Interviewer: The surface this nanobody covers spans a helix, several strands and nearby loops on its target, an FeS cluster biogenesis domain-containing protein from the Parcubacteria group.

The target sequence is: MTFFVADDAFDYIVEARNNAGKQHCDYMRVYIREDVKSCCGPAYGFEFAEYSEPQDYYLPFEKRGVGILRVLIDPKWKDILNNVEIVLVDMPMVPMGKGLKIKNPNVRSKCACGN

The starting nanobody is: DVQLVESGGGLVQAGGSLRVSCAASGRISSISIMGWFRQAPGKEREFVAAIALAGGSTYYADSVKGRFTISRDSAKNTVYLQMNSLKPEDTAVYYCAAFRSLPIANDDDDRGSDYWGQGTQVTVSS

Computed backbone of the complex, before any changes:
Amino acid sequence: MTFFVADDAFDYIVEARNNAGKQHCDYMRVYIREDVKSCCGPAYGFEFAEYSEPQDYYLPFEKRGVGILRVLIDPKWKDILNNVEIVLVDMPMVPMGKGLKIKNPNVRSKCACGN
Amino acid sequence: DVQLVESGGGLVQAGGSLRVSCAASGRISSISIMGWFRQAPGKEREFVAAIALAGGSTYYADSVKGRFTISRDSAKNTVYLQMNSLKPEDTAVYYCAAFRSLPIANDDDDRGSDYWGQGTQVTVSS
Repeated sequence: MTFFVADDAFDYIVEARNNAGKQHCDYMRVYIREDVKSCCGPAYGFEFAEYSEPQDYYLPFEKRGVGILRVLIDPKWKDILNNVEIVLVDMPMVPMGKGLKIKNPNVRSKCACGN
Repeated sequence: DVQLVESGGGLVQAGGSLRVSCAASGRISSISIMGWFRQAPGKEREFVAAIALAGGSTYYADSVKGRFTISRDSAKNTVYLQMNSLKPEDTAVYYCAAFRSLPIANDDDDRGSDYWGQGTQVTVSS
């Protein structure tokens, strides 16, 4: 399984972990929100976690002088989350004007509801 | 859910000071950052200031750095924005906002991890 985190997105995630008081959480779970119906592709979620589950896919990232990040993915999403990249994007309606986006080559970007 | 109530807006002369506050209630344990946005008539809502609730780190828009100070009282779940050296350009509705986790740009689902107050008017006369 292949997964990418852009260099500036990595720095942003580590800062966000500190802002949330989650410095003890080495893991970040990446998942698809099952509580949301969407006609325009997956709604993604990120959650800092202290522990993994035995069946999780484990993808380590580290940057010297910044920190470590261990991505966890439930096997049920391995195909849809394969080859995705987490990137930093402008989001003017949030603090600091930045947020994360998942670039997913497995999903068409065009909204089915809009056809 | 989280409820945000702003107070402390009003009319002030240029060069004056004003303090606005935002009281949070409800499921506030899920919030990681609180802050202020503002919207002047005919303009887009813009970021003003934010504070991280766990570590107290503060963030400011360039237009307010050195003039505005964000702070919080964790015992009261209240965030304050002290606005000094006010200019007519600071005239806006000031909105309190709270964010549950990492901001995520989901293409077709904006069902939020964010909460907004109703806003408080700040008017700076020349």

How does it sit?

Designer: CDR1 and CDR2 meet the helix, CDR3 runs along the strands, and framework residues cover the target's Met93 to Pro95 loop. Numbering is sequential along each chain, with no antibody scheme. Every structure and effect here is computed, with nothing measured. Each design is compared with the parent sequence, the best so far.

Interviewer: I'm thinking about Pro103→Gly with Ile104→Phe in the binder. The proline rests on target Met91 and Val94 and makes a backbone hydrogen bond with Leu100, while the isoleucine lies against Gly45 and Phe46. Worth it?

Designer: Not for binding; little change is expected. Phe104 reaches further, including to target Ile86 and Ile102, but Gly103 gives up the proline's packing and bond. The effects may cancel.

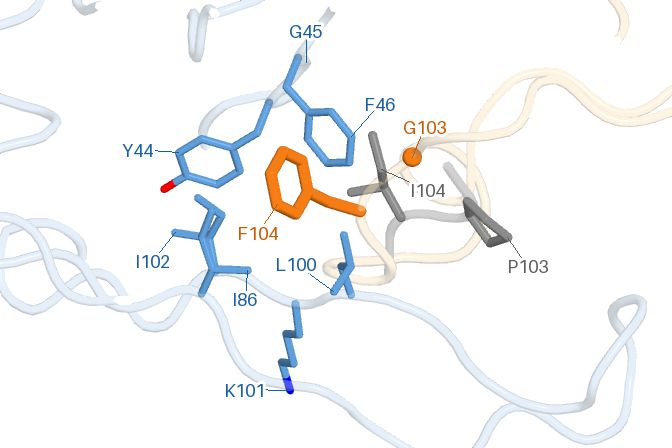
Ile104→Phe and Pro103→Gly near target Phe46, Ile86 and Leu100, with old side chains gray, new ones orange and target residues blue. These views use one predicted model apiece and draw its polar contacts as dashes; the text goes by what most predictions agree on, which may be fewer bonds.

Interviewer: Binder Ser32 touches target Ala20, and Asp108 hydrogen-bonds to Ser38 and the Cys40 backbone. Does Ser32→Leu with Asp108→Glu reduce affinity?

Designer: Yes, predicted affinity decreases. The complex is too uncertain to read contacts from, so either mutation could be responsible.

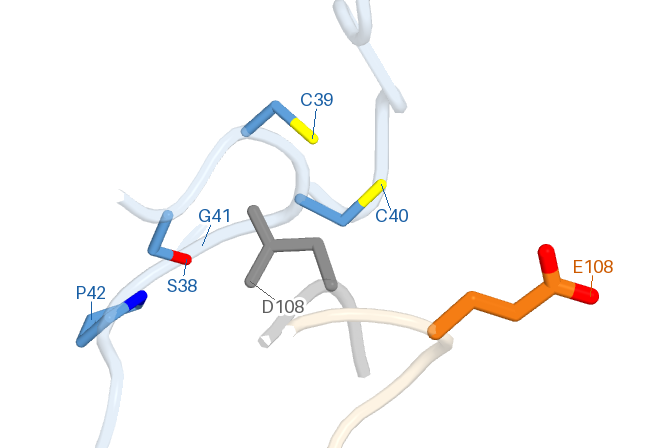
Asp108→Glu beside the target's Ser38 to Pro42 loop.

Interviewer: Take Ser32→Gln, Asn106→Val and Asp107→Trp. Besides Ser32's contact, Asn106 bonds to the target's Tyr44 backbone and Asp107 forms a salt bridge with Lys101. Worth synthesizing for tighter binding?

Designer: No, it is predicted to bind worse, and its placement is unreliable. Valine and tryptophan cannot reproduce those polar interactions, which may contribute.

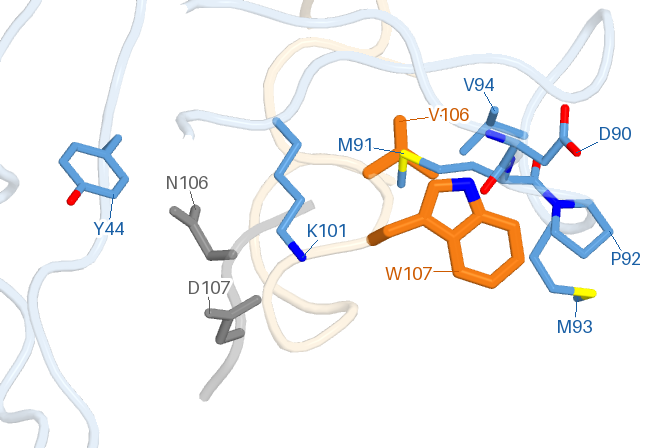
Asp107→Trp and Asn106→Val laid onto the parent's pose, near target Tyr44, Met91 and Lys101.

Interviewer: Binder Phe99 covers target Val94 and Pro95, Ile104 meets Gly45 and Phe46, and Arg111 has no lasting contact. With Phe99→Gly, Ile104→Leu and Arg111→Tyr, is binding less or more avid?

Designer: About equally avid, by prediction. Gly99 and Tyr111 make no stable contact, but Leu104 meets target Tyr44, Phe46, Leu100 and Lys101, and binder Ser101 gains hydrogen bonds to Tyr12 and Ala16. These may offset the missing ring.

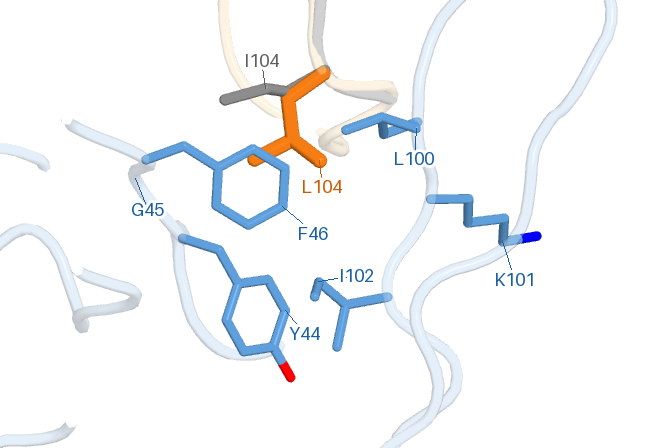
Ile104→Leu among target Tyr44, Phe46, Leu100 and Lys101.

Interviewer: Binder Ile33 sits on target Pro95, and the aspartates hold Lys101 and the Ser38 loop. Briefly: Ile33→Glu, Asp107→Asn, Asp108→Arg and binding?

Designer: They are predicted to impair it, leaving no trustworthy pose. A charge against the nonpolar proline could be costly, but the three are not separable.

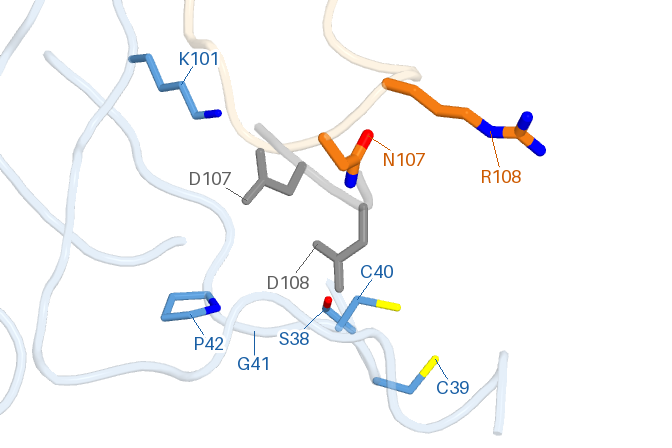
Asp108→Arg and Asp107→Asn laid onto the parent's pose, near target Ser38, Cys40 and Lys101.

Interviewer: Binder Tyr59 hydrogen-bonds to target Glu15 and Asn19 and leans on Met96. Tell me whether Tyr59→Gly, with Asp108→Gly at the Ser38 loop, gains or loses affinity.

Designer: It loses predicted affinity, and the binding mode becomes doubtful. Removing two interacting side chains plausibly leaves too little support.

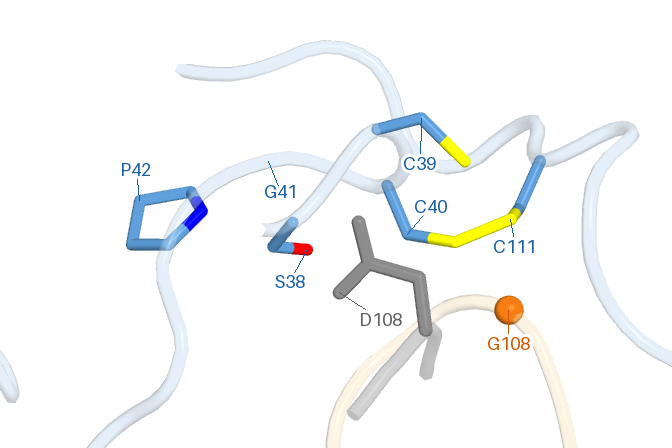
Asp108→Gly near target Ser38, Cys39 and Cys40.

Interviewer: How about Ala52→Asp, Leu53→Asn and Ala105→Ile? Ala52 contacts target Asn19, Leu53 just brushes it, and Ala105 touches Met91 and pairs its backbone with Leu100. Worth it?

Designer: Probably not; binding is predicted to fall. No dependable complex emerges. Burying an aspartate against the helix might be unfavorable, but that is conjecture.

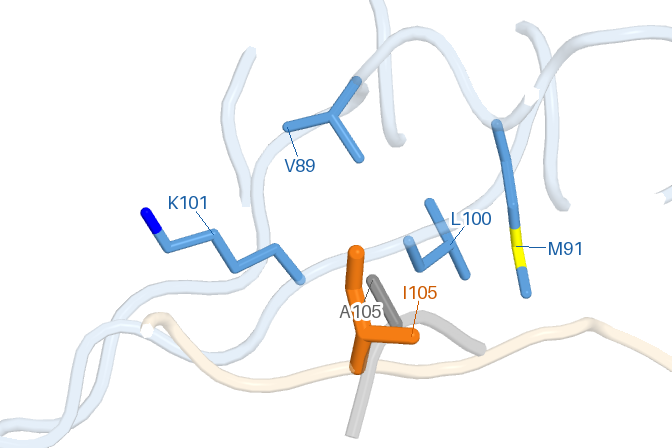
Ala105→Ile near target Val89, Met91, Leu100 and Lys101.

Interviewer: Do Ser32→Ala, Tyr59→Val and Asp107→Glu reduce affinity? The originals meet target Ala20, the helix plus Met96, and Lys101, respectively.

Designer: Yes, modelled affinity drops, again with an uncertain pose. Glutamate keeps the charge, whereas valine lacks tyrosine's reach and hydroxyl, so I suspect position 59.

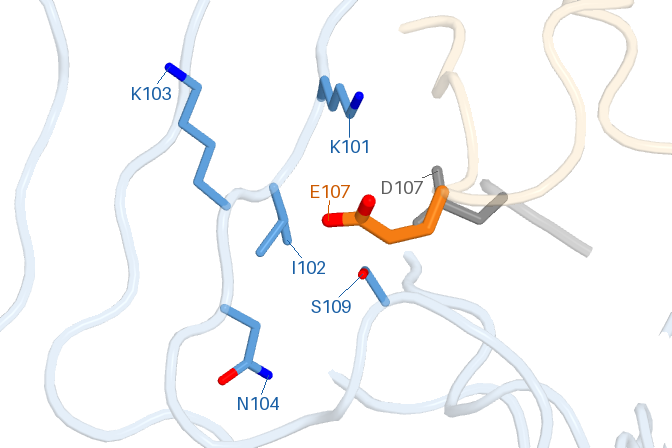
Asp107→Glu near target Lys101 and Lys103.

Interviewer: Asp108→Leu replaces the side chain bonded to the target's Ser38 loop, and Arg111→Glu changes one with no regular partner. Worth synthesizing?

Designer: Probably not; predicted binding looks unchanged. Leu108 rests on Ser38 without hydrogen bonds, Glu111 stays free, and binder Asn106 loses its bond to Tyr44. Those bonds appear dispensable here.

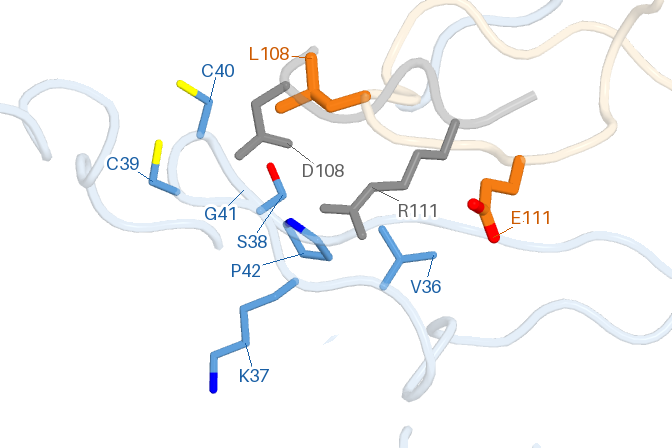
Asp108→Leu and Arg111→Glu by the target's Val36 to Pro42 stretch.

Interviewer: Consider Ala52→Trp, Gly55→Ala and Gly112→Ser. Ala52 touches target Asn19, and neither glycine has a persistent contact. Less or more avid?

Designer: Far more avid, the prediction says, and this becomes the parent sequence. Trp52 spreads over target Ala16, Asn19 and Ala20. Ala55 packs against Asn19 with a backbone hydrogen bond, binder Ser57 also bonds to Asn19, and Ser112 grazes Arg33. The small alanines leave a flat helix face that probably suits a broad ring, though the credit belongs to the set.

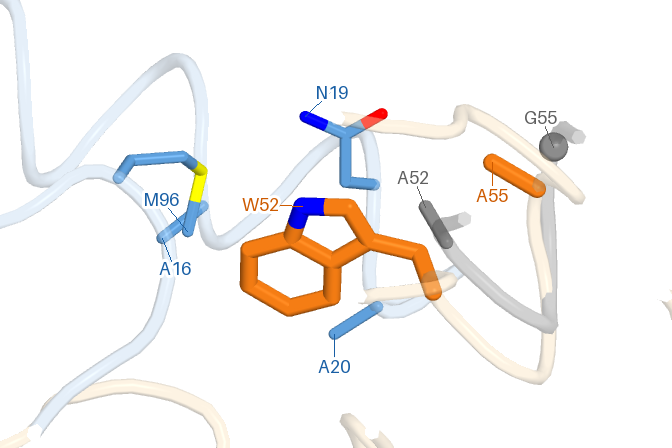
Ala52→Trp and Gly55→Ala against target Ala16, Asn19 and Ala20.

Interviewer: Ala55 now holds target Asn19, while the aspartates still hold Lys101 and the Ser38 loop. What do Ala55→Ile, Asp107→Ser and Asp108→Ala do to binding?

Designer: No real effect is predicted. Ile55 keeps the packing without the backbone bond, binder Tyr59 bonds to Asn19, and the aspartates' polar contacts disappear. This parent apparently can do without them.

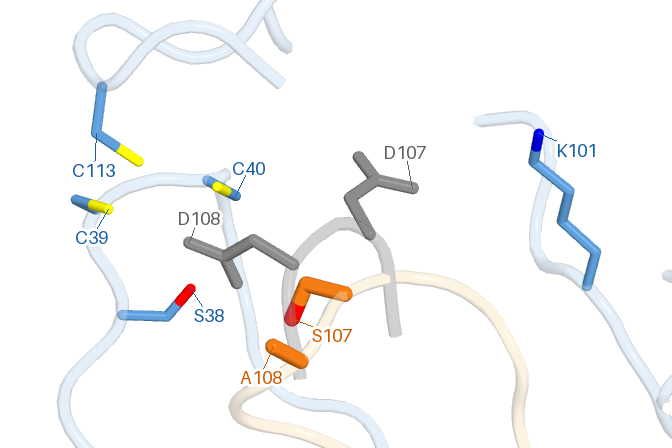
Asp108→Ala and Asp107→Ser near target Ser38, Cys40 and Lys101.

Interviewer: Binder Ser101 lies against target Phe48, and Ser113 skims Arg33. Does Ser101→Glu with Ser113→Asn gain or lose affinity?

Designer: It gains predicted affinity, and both mutations join the parent sequence. Glu101 keeps Phe48 and adds a salt bridge to target Lys22, while Asn113 only brushes Met91. The charge pair is the likelier cause, though it is not isolated.

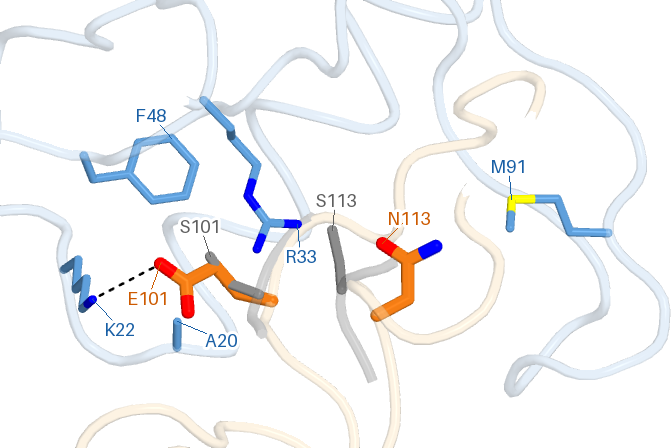
Ser101→Glu and Ser113→Asn with target Lys22, Arg33, Phe48 and Met91.

Interviewer: I'm weighing Ser32→Tyr and Phe99→Trp. The serine now hardly reaches target Ala20, and the phenylalanine covers Val94 and Pro95. Worth it?

Designer: Not for binding, which is expected to hold level. Tyr32 meets target Ala20, Lys22 and Phe48, and Trp99 keeps the old contacts. Binder Glu101 loses Lys22 and Phe48, so this looks like an exchange of partners.

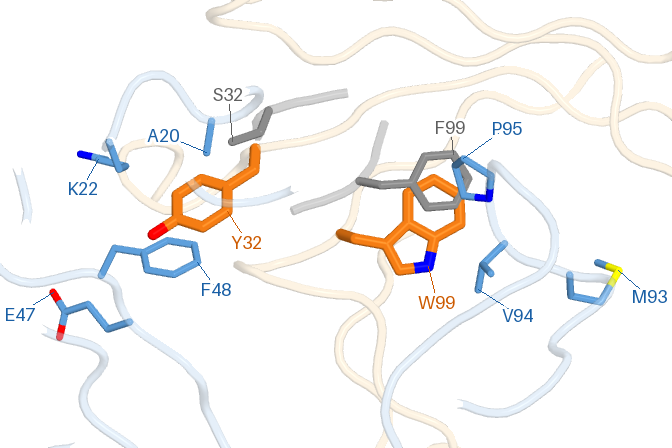
Phe99→Trp and Ser32→Tyr near target Ala20, Lys22, Val94 and Pro95.

Interviewer: Pair Ser32→Tyr, beside target Ala20, with Ala105→Leu, where alanine meets Met91 and the Leu100 backbone. Does that reduce affinity?

Designer: Yes, computed affinity decreases. Yet Tyr32 hydrogen-bonds to target Lys22, and Leu105 adds Val89 and Lys101 while keeping the backbone bond. The contacts don't explain the loss.

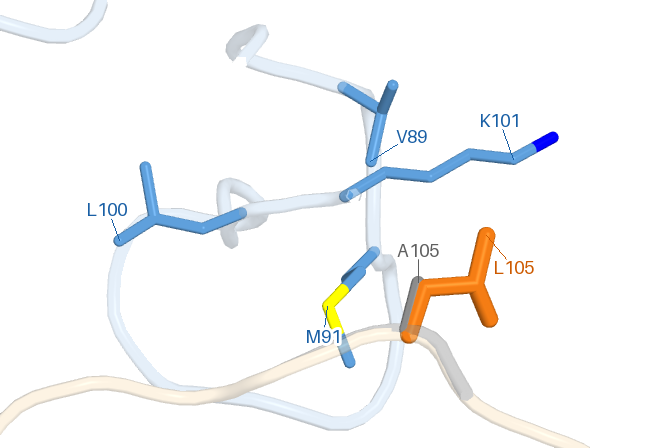
Ala105→Leu among target Val89, Met91, Leu100 and Lys101.

Interviewer: Is Ser57→Thr, Ile104→Val and Ala105→Leu worth synthesizing? The old residues engage target Asn19, Gly45 and Phe46, and Met91 and Leu100, respectively.

Designer: Probably not; predicted binding stays about the same. Thr57 preserves the hydrogen bond, Val104 keeps only Phe46, and Leu105 again reaches Val89 and Lys101. Leucine is apparently tolerable in this company.

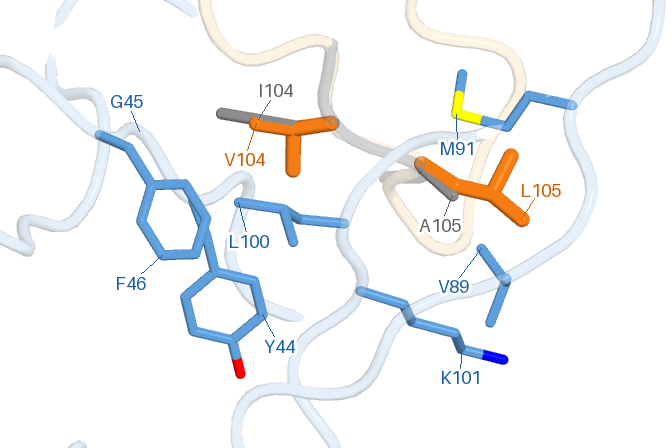
Ala105→Leu and Ile104→Val near target Phe46, Val89 and Met91.

Interviewer: And Ser32→Tyr with Ile104→Val, replacing a faint touch on target Ala20 and packing against Gly45 and Phe46? Less or more avid?

Designer: Less avid, as modelled. Tyr32 meets Ala20 and Lys22, and Val104 meets Tyr44 and Phe46. Binder Glu101 loses its salt bridge and Leu102 loses target Tyr12. Similar losses accompany a neutral design with Trp99, so they are at most part of the reason.

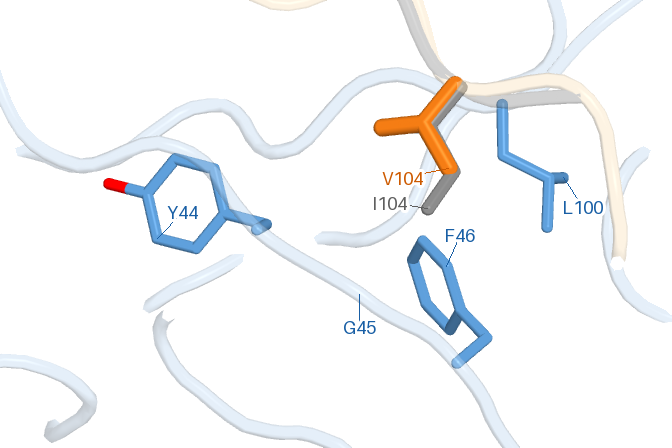
Ile104→Val near target Tyr44, Gly45, Phe46 and Leu100.

Interviewer: Binder Tyr59 rests on target Met96, Phe99 on Val94 and Pro95, and Asp114 has no steady partner. Briefly: Tyr59→Trp, Phe99→Tyr, Asp114→Glu and binding?

Designer: They impair it severely in the prediction. Both rings keep their packing, Tyr99 adds a bond to the target's Met93 backbone, and Glu114 grazes that loop. Binder Glu101 and Leu102 suffer the same losses as before, which hardly accounts for so large a drop.

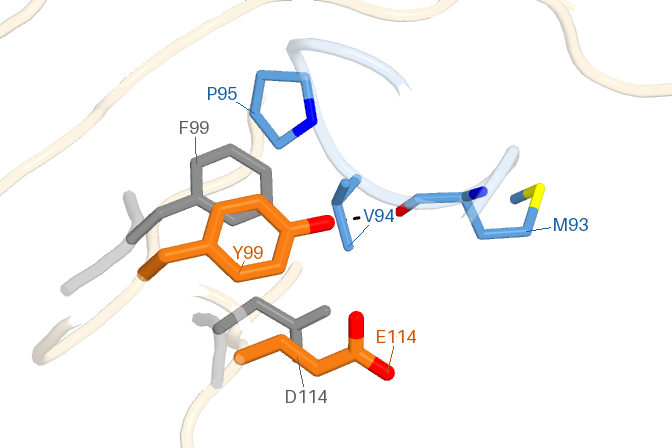
Phe99→Tyr and Asp114→Glu beside target Met93, Val94 and Pro95.

Interviewer: Trp52 covers the target helix, Pro103 meets Met91, Val94 and Leu100, and Ile104 meets Gly45 and Phe46. Does Trp52→Asn, Pro103→Ala and Ile104→His gain or lose affinity?

Designer: It loses a great deal of predicted affinity, with no credible pose. Stripping hydrophobic surface from both the helix and strand contacts is a plausible cause.

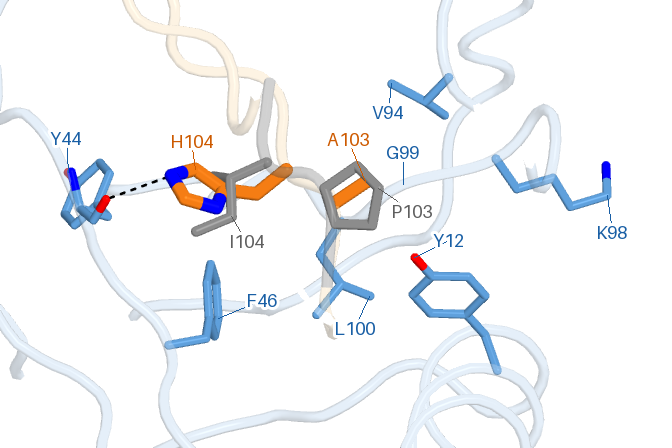
Pro103→Ala and Ile104→His near target Phe46, Val94 and Leu100.

Interviewer: Which design comes out best?

Designer: The one carrying Ala52→Trp, Gly55→Ala, Ser101→Glu, Gly112→Ser and Ser113→Asn. It is predicted to bind far better than the start, with a confidently modelled interface.

Its sequence is: DVQLVESGGGLVQAGGSLRVSCAASGRISSISIMGWFRQAPGKEREFVAAIWLAAGSTYYADSVKGRFTISRDSAKNTVYLQMNSLKPEDTAVYYCAAFRELPIANDDDDRSNDYWGQGTQVTVSS

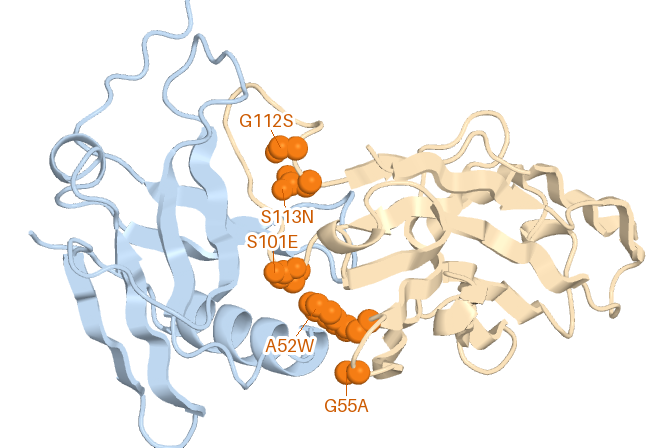
The final complex, with the target pale blue, the binder pale orange and side chains that differ from the start as orange spheres.

Interviewer: So what does this target want from a binder?

Designer: The predictions favor a broad aromatic at binder position 52 over the helix, with Ala55 and Ser57 hydrogen-bonding to target Asn19, and an acid at 101 facing Lys22. In CDR3, they favor hydrophobic residues at 102 to 105: Leu102 among target Tyr12, Phe46 and Phe48, and Pro103 and Ala105 pairing with the Leu100 backbone. Binder Ile33, Phe37, Phe47, Phe99 and Trp116 give the target's Met93 to Pro95 loop a nonpolar cover.

The acids at binder 107 and 108 seem more negotiable, although several designs changing them fare worse. The predictions argue against replacing Tyr59 or putting small polar residues at 52, since every such design declines, and no replacement of Ser32 brings a gain. Because mutations come in groups, these preferences remain inferences.